Binder variants against a Dps-family DNA-binding ferritin-like protein

Target, a DNA-binding ferritin-like protein (Dps family) from Nocardioidaceae: MNNILTRLIGDKKDWKRMEARANELPADYRTVYAEMKSYMWRFTTSDGMDIVDILRDILDLFETEAAAGRNVVEVTGPDLAAFCDARLPEQHDVYRDKLRATLNKVADKLA

Starting minibinder, 81 residues: MTAEEALEKFLEKLKEHPEILRVMGVEDLLIFMIMVDSMGADEVKEMLKEKYSDEVFNAMLDVHYSVNQYIEEVEEEEANN

Here is the predicted structure of the unmutated complex.
């Protein structure tokens, strides 16, 4: 019990550090990261920590590319949902298609 | 507080809400807390309203805010040292 609870507190602290890193991104990257978080949390499965790991990888990429001065849509491509879907565990349904359309409108506004 | 004190307070808080671990594992509770940090309590409640009673949801939220406070107090003490 205590080893699991110790890990939980550590993981929550790690999440807080990730959020602080995301808040330091340029505005367009922050917008895309926030919308991708909302999109991906809706597809969490029995192992929700895979979403955290995916977001960590994306945040690492965004920090690197933002420091290089690249536009966020150059990094993700215009289909933000495809960018996310390529990293998510397999899921299907009509509901996902509707959420994908909403997320991709963000890229249209930033282009 | 120290990290050990925060762990003890977290355990005490969980014991105040035995209904939580009857319906989910500790890892599920972690994901809940991260979802609330990410999207806010209202959106998470809407996503989970069919899965948990209001009683269980409110207990999970009480744990969430308490653990956030404990972590803030640990980080504050570490920054002062």
């Amino acid at each position: 019990m205590n080893n699991i609870l110790t890990r939980l507190i550590g993981d929550k602290k790690d999440w807080k550090r990730m959020e602080a890193r995301a808040n330091e991104l340029p505005a367009d990257y922050r917008t895309v990261y926030a919308e991708m978080k909302s999109y991906m949390w809706r597809f969490t499965t029995s192992d929700g920590m895979d979403i955290v790991d995916i977001l960590r990888d994306i945040l690492d990429l965004f920090e690197t590319e933002a420091a290089a001065g690249r536009n966020v849509v150059e990094v993700t491509g215009p289909d933000l949902a495809a960018f996310c879907d390529a990293r998510l565990p397999e899921q299907h349904d009509v509901y996902r298609d509707k959420l994908r359309a909403t997320l991709n409108k963000v890229a249209d506004k930033l282009a | 507080m120290t990290a050990e004190e925060a762990l003890e307070k977290f355990l005490e808080k969980l014991k105040e809400h035995p209904e939580i671990l009857r319906v989910m594992g500790v890892e599920d509770l972690l994901i809940f807390m991260i979802m609330v940090d990410s999207m806010g309590a209202d959106e998470v409640k809407e996503m989970l309203k069919e899965k948990y009673s209001d009683e269980v949801f409110n207990a999970m939220l009480d744990v969430h805010y308490s653990v956030n406070q404990y972590i803030e107090e640990v980080e504050e003490e570490e920054a002062n040292n």

The site was largely helical. The target presented the nonpolar side chains L5, L8, I9, W15, W41 and M49 alongside the basic R7, K12, K13, K16 and R42, and four binder helices faced them. All structures and binding outcomes described here were computed, not measured.

The first design combined M to L at position 47 with E to Q at position 75, which was predicted to render the binder less potent than the starting sequence. Binder M47 in helix 3 had rested against target R42, and binder E75 in helix 4 had formed a salt bridge with target K16. The variant could not be placed reliably, so its contacts offered no explanation.

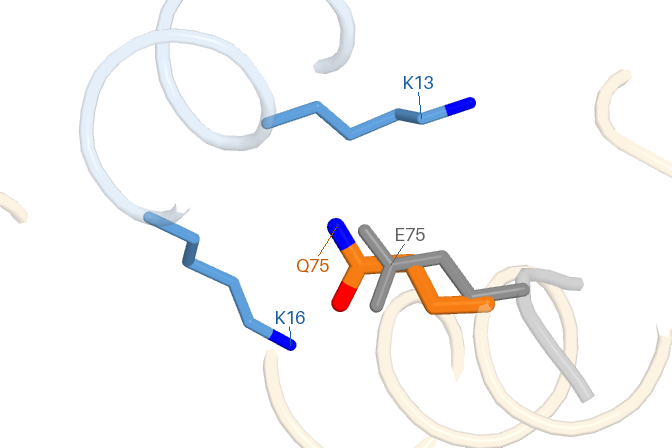
E to Q at position 75, laid onto the earlier pose near target K13 and K16, with the old side chain gray, the new one orange and target residues blue. In every panel, a dashed line is a polar contact in that particular model; a bond that most other predictions lack is treated as absent in the text.

Carrying L to G at position 7 and L to F at position 30, the binder was expected to attach far more firmly. In helix 1, glycine only grazed target L5 and I9, where leucine had packed, while binder A6 and L14 gained contact with that patch, suggesting a closer fit. In helix 2, phenylalanine kept target L8, D11 and M49 and added K12. This design could not separate the two edits, and both were carried forward.

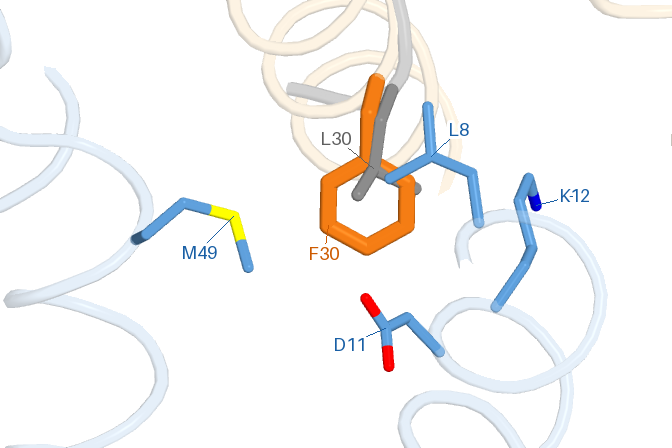
L to F at position 30, with target L8, D11, K12 and M49.

Engineered into the best design so far, F to T at position 30 and I to E at position 31 loosened predicted binding. Threonine retained only target L8. Glutamate kept target W41 and G48 and hydrogen-bonded to T44, but lost M49. The new bond probably could not repay the loss of nonpolar surface from helix 2.

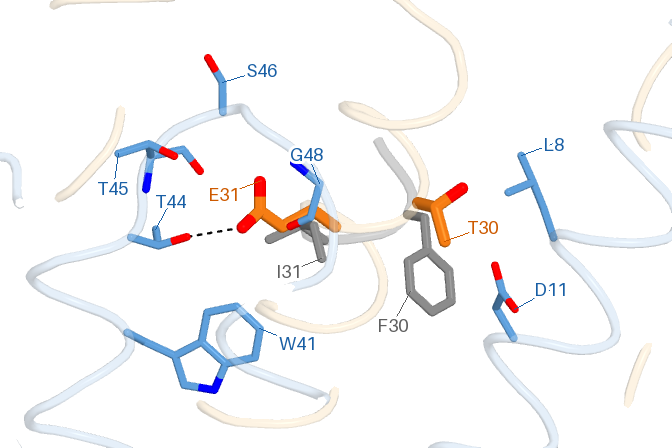
F to T at position 30 and I to E at position 31, with target residues including L8, D11, W41, T44 and G48.

G to M at position 7 was predicted to make the binder far less potent. Methionine lay against target N2 and L5, but binder A6, L14 and V74 lost their respective contacts with target I9, L5 and K13. A bulky side chain here seemed to hold helix 1 away from the target.

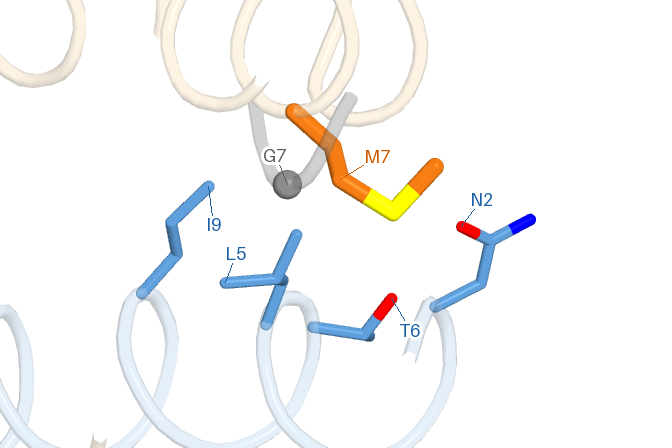
G to M at position 7, with target N2, L5, T6 and I9.

With A to L at position 3, the binder was expected to attach more firmly. Alanine had scarcely reached target T6 and I9, whereas leucine settled against both and extended to K13. The longer side chain plausibly enlarged the buried patch at the start of helix 1. The edit was kept.

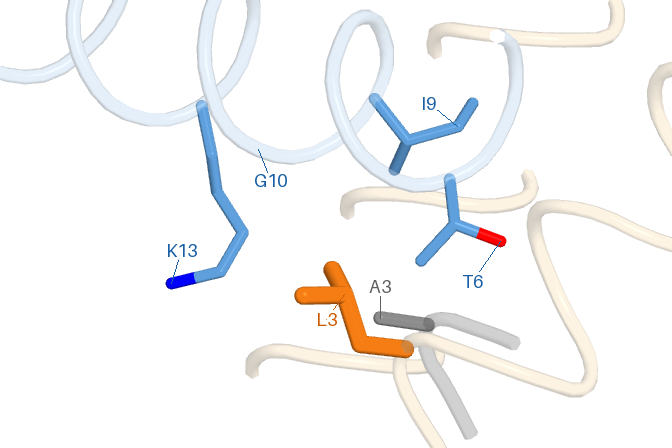
A to L at position 3, with target T6, I9, G10 and K13.

Introduced together, A to I at position 6 and E to H at position 75 weakened modelled binding. Isoleucine met target I9 as alanine had, but binder L3 and V67 lost contact with that residue, possibly through crowding. Histidine gave up the salt bridge to target K16 and found no stable partner. Neither edit could be assigned the loss alone.

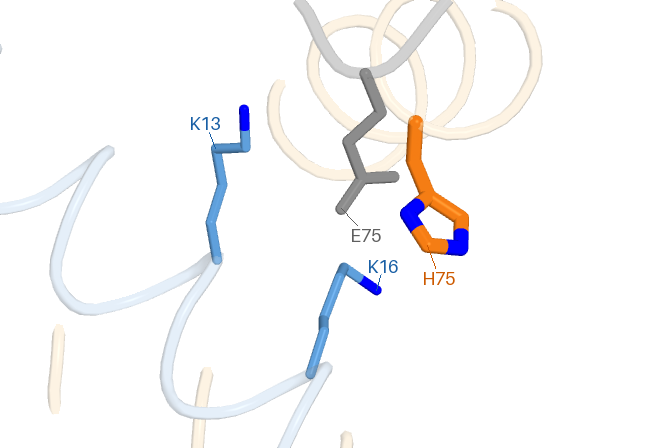
E to H at position 75, with target K13 and K16.

F to L at position 30 was predicted to leave the binder about equally potent, and phenylalanine stayed. Leucine still covered target L8, D11 and K12, although it missed M49. Either nonpolar side chain apparently sufficed, which pointed to binder G7 as the likelier source of the earlier large gain.

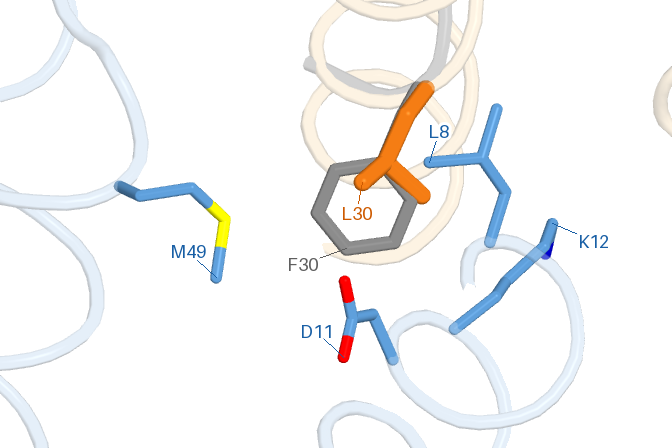
F to L at position 30, with target L8, D11, K12 and M49.

Bearing V to E at position 74, the binder was expected to attach with similar firmness, and the edit was not retained. A salt bridge from helix 4 replaced valine's packing against target K13, while binder L3 lost touch with that lysine. The ion pair appeared to be worth about as much as the packing it displaced.

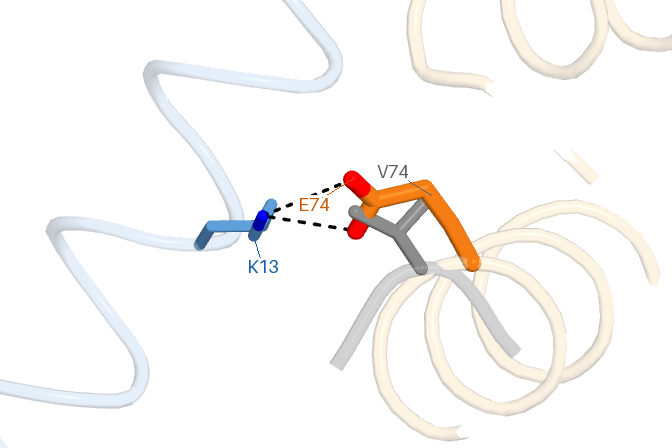
V to E at position 74, with target K13.

Placed in the best design so far, F to W at position 10 preserved predicted binding and was not adopted. The larger ring in helix 1 kept target L5 and I9 and added L8, but binder V67 lost target I9 and K12. These changes may have offset each other.

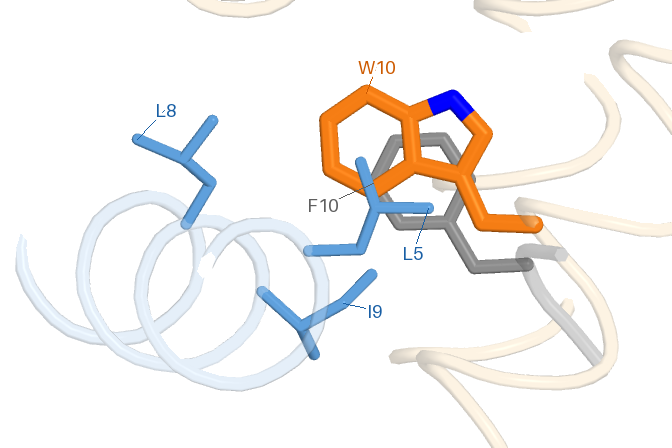
F to W at position 10, with target L5, L8 and I9.

E to R at position 4, together with E to R at position 75, left computed potency about the same, and neither was kept. Binder position 4 only brushed target T6 with either side chain. Arginine at position 75 lost the salt bridge to target K16 and made no lasting contact, suggesting that this bridge was dispensable.

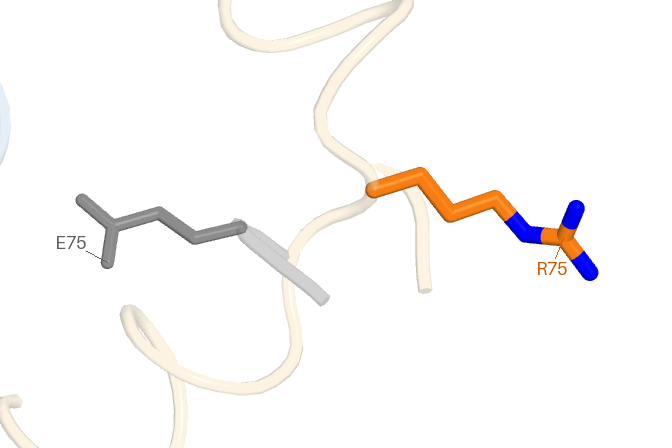
E to R at position 75, with the old binder laid onto the new pose and no target residue near enough to draw.

Carrying L to P at position 11, the binder was predicted to attach less firmly. Proline still met target L5, but binder L3 lost target K13 and binder A6 lost target I9. Proline lacks the backbone amide hydrogen that a regular helix uses, so it may have distorted helix 1.

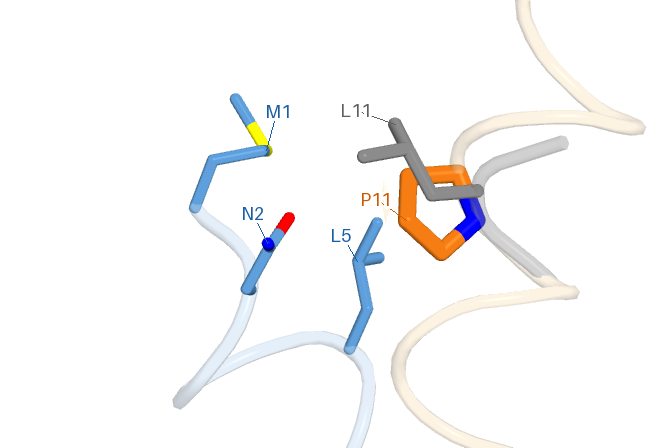
L to P at position 11, with target M1, N2 and L5.

The combination of L to V at position 3 and E to K at position 43 loosened modelled binding. Valine kept target I9 but no longer reached T6 or K13. In helix 3, lysine forfeited the salt bridge to target R42 and merely skimmed target S38. The hydrogen bond from binder S38 to target W41 also disappeared. Shorter reach, charge reversal or both could have been responsible.

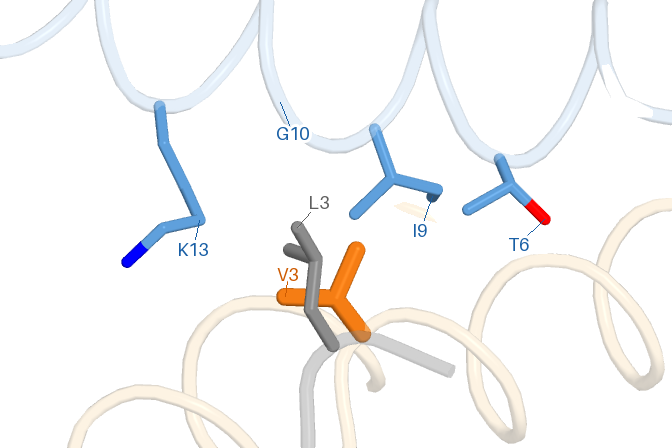
L to V at position 3, with target T6, I9, G10 and K13.

L to V at position 11 with V to S at position 26 was predicted to render the binder far less potent. Binder V11 maintained contact with target L5 and added N2. In helix 2, serine hardly engaged target I4, L5 and L8, which valine had covered. Uncovering that nonpolar patch was a plausible cause, although neither edit was tested alone.

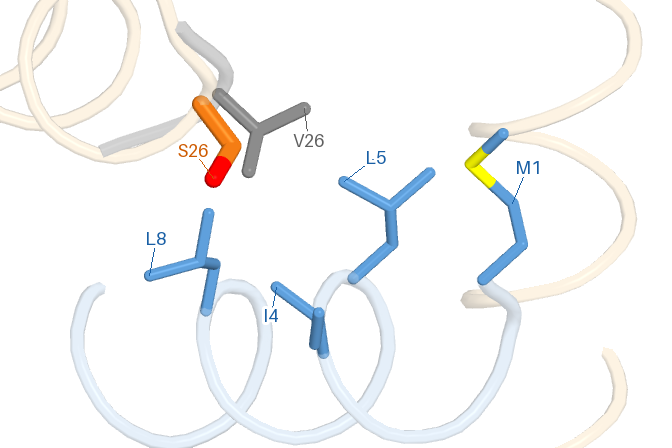
V to S at position 26, with target M1, I4, L5 and L8.

With I to K at position 34, the binder was expected to hold about as firmly, and the edit was set aside. Isoleucine in helix 2 had contacted target K12, W15 and W41. Lysine kept both tryptophans, reached target V52 and formed a salt bridge with target D50. Its long aliphatic stem probably stood in for isoleucine while its charge found a partner.

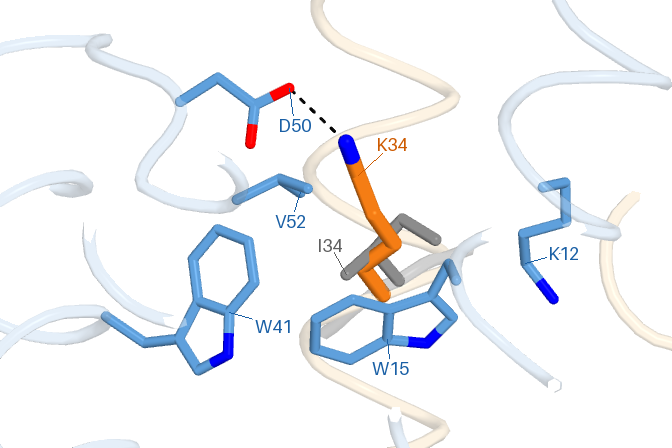
I to K at position 34, with target K12, W15, W41, D50 and V52.

Engineered into the best design so far, I to Y at position 34 tightened predicted binding. Tyrosine retained target K12, W15 and W41 and added M49 and V52, while binder D37 gained a hydrogen bond to target W15. The aromatic ring seemed to fill this tryptophan-lined region more completely, and it was carried forward.

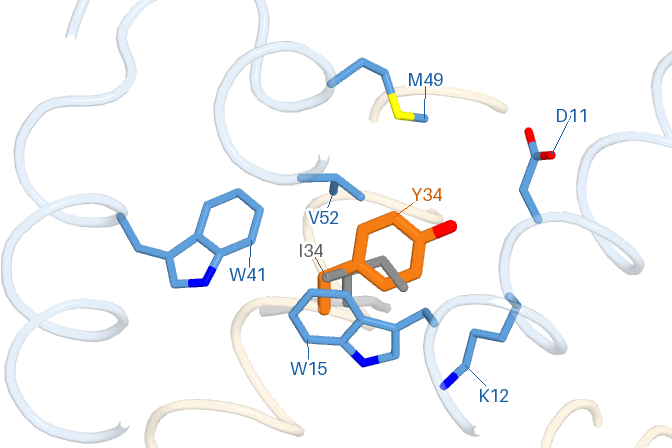
I to Y at position 34, with target D11, K12, W15, W41, M49 and V52.

S to Y at position 38 was predicted to make the binder far less potent. Serine in helix 2 had sat against target K37 and hydrogen-bonded to target W41. Tyrosine may have been too large for that space, but the variant gave no dependable structure of the complex to confirm this.

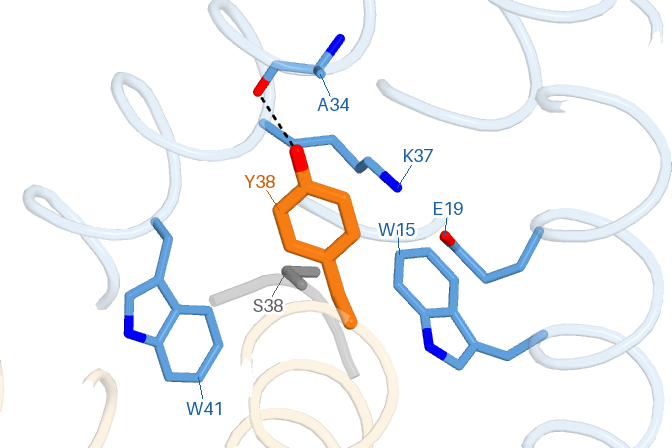
S to Y at position 38, with target W15, E19, A34, K37 and W41.

Bearing Y to E at position 34, the binder was expected to attach much less firmly. Glutamate still touched both target tryptophans, hydrogen-bonding to W15, and formed a salt bridge with target K12, but it lost target M49 and V52. Since lysine had been tolerated, the likely problem was the cost of burying a short, acidic side chain in this largely nonpolar region.

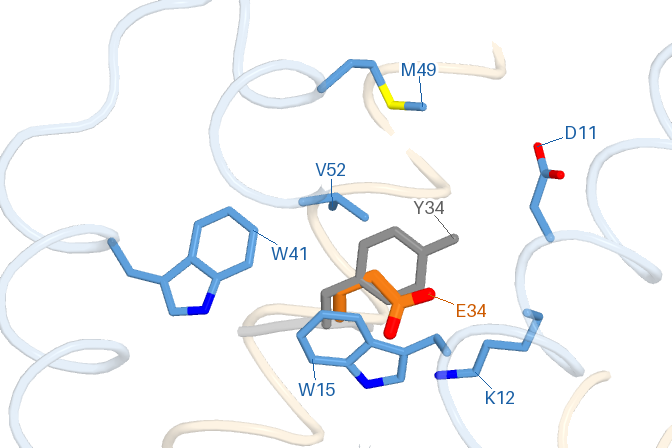
Y to E at position 34, with target D11, K12, W15, W41, M49 and V52.

E to D at position 75 preserved computed binding and was not retained. Aspartate kept the salt bridge to target K16 and added one to target K13. The lack of benefit was consistent with ion pairs at this position contributing little.

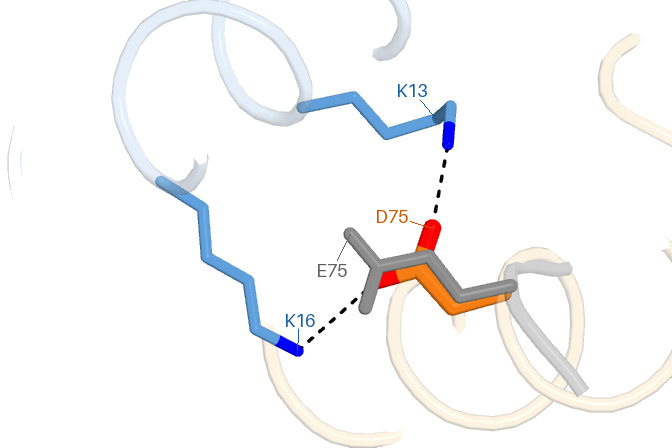
E to D at position 75, with target K13 and K16.

H to E at position 64 was predicted to leave the binder about equally potent, so histidine remained. In helix 4, glutamate turned a marginal contact with target K12 into a salt bridge. That lysine already had polar partners in binder D37 and N68, perhaps leaving little to gain.

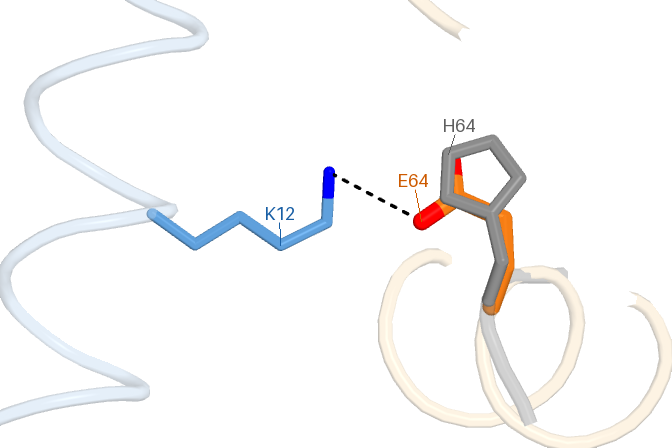
H to E at position 64, with target K12.

The best design overall carried A to L at position 3, L to G at position 7, L to F at position 30 and I to Y at position 34. Its interface was modelled with confidence, and it was predicted to bind far more strongly than the starting design.

Its sequence was: MTLEEAGEKFLEKLKEHPEILRVMGVEDLFIFMYMVDSMGADEVKEMLKEKYSDEVFNAMLDVHYSVNQYIEEVEEEEANN

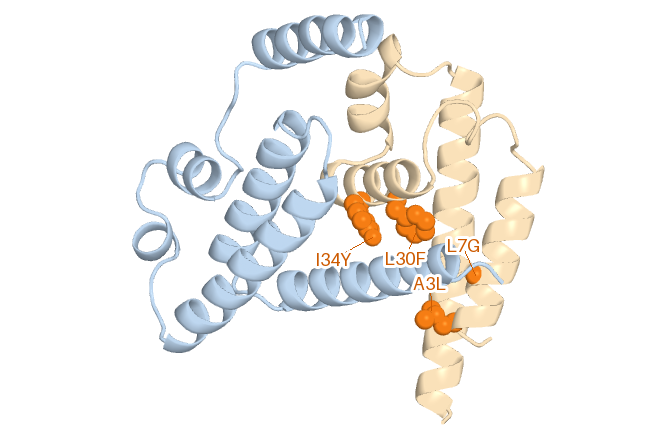
The whole final complex, with the target pale blue, the binder pale orange and the side chains that differ from the start as orange spheres.

Taken together, the predictions favored a binder that covered the target's nonpolar residues with side chains sized to the available space. In helix 1, this meant leucine at position 3 against target T6 and I9, glycine at position 7, and phenylalanine or tryptophan at position 10 with leucine at position 11 over target L5. In helix 2, it meant phenylalanine or leucine at position 30 against target L8, tyrosine at position 34 against target W15, W41, M49 and V52, and the small, hydrogen-bonding serine at position 38. Nonpolar residues at binder positions 26 and 31 also appeared preferable, although that evidence came from paired edits.

Around this core, binder E27, D37, E43, E75 and E78 paired with target R7, K12, R42, K16 and K13, respectively, but additional salt bridges from helix 4 brought no predicted gain. The predictions favored avoiding bulk at binder positions 7 and 38, proline at position 11, glutamate at position 34 and, less certainly, polar replacements at positions 26, 30 and 31.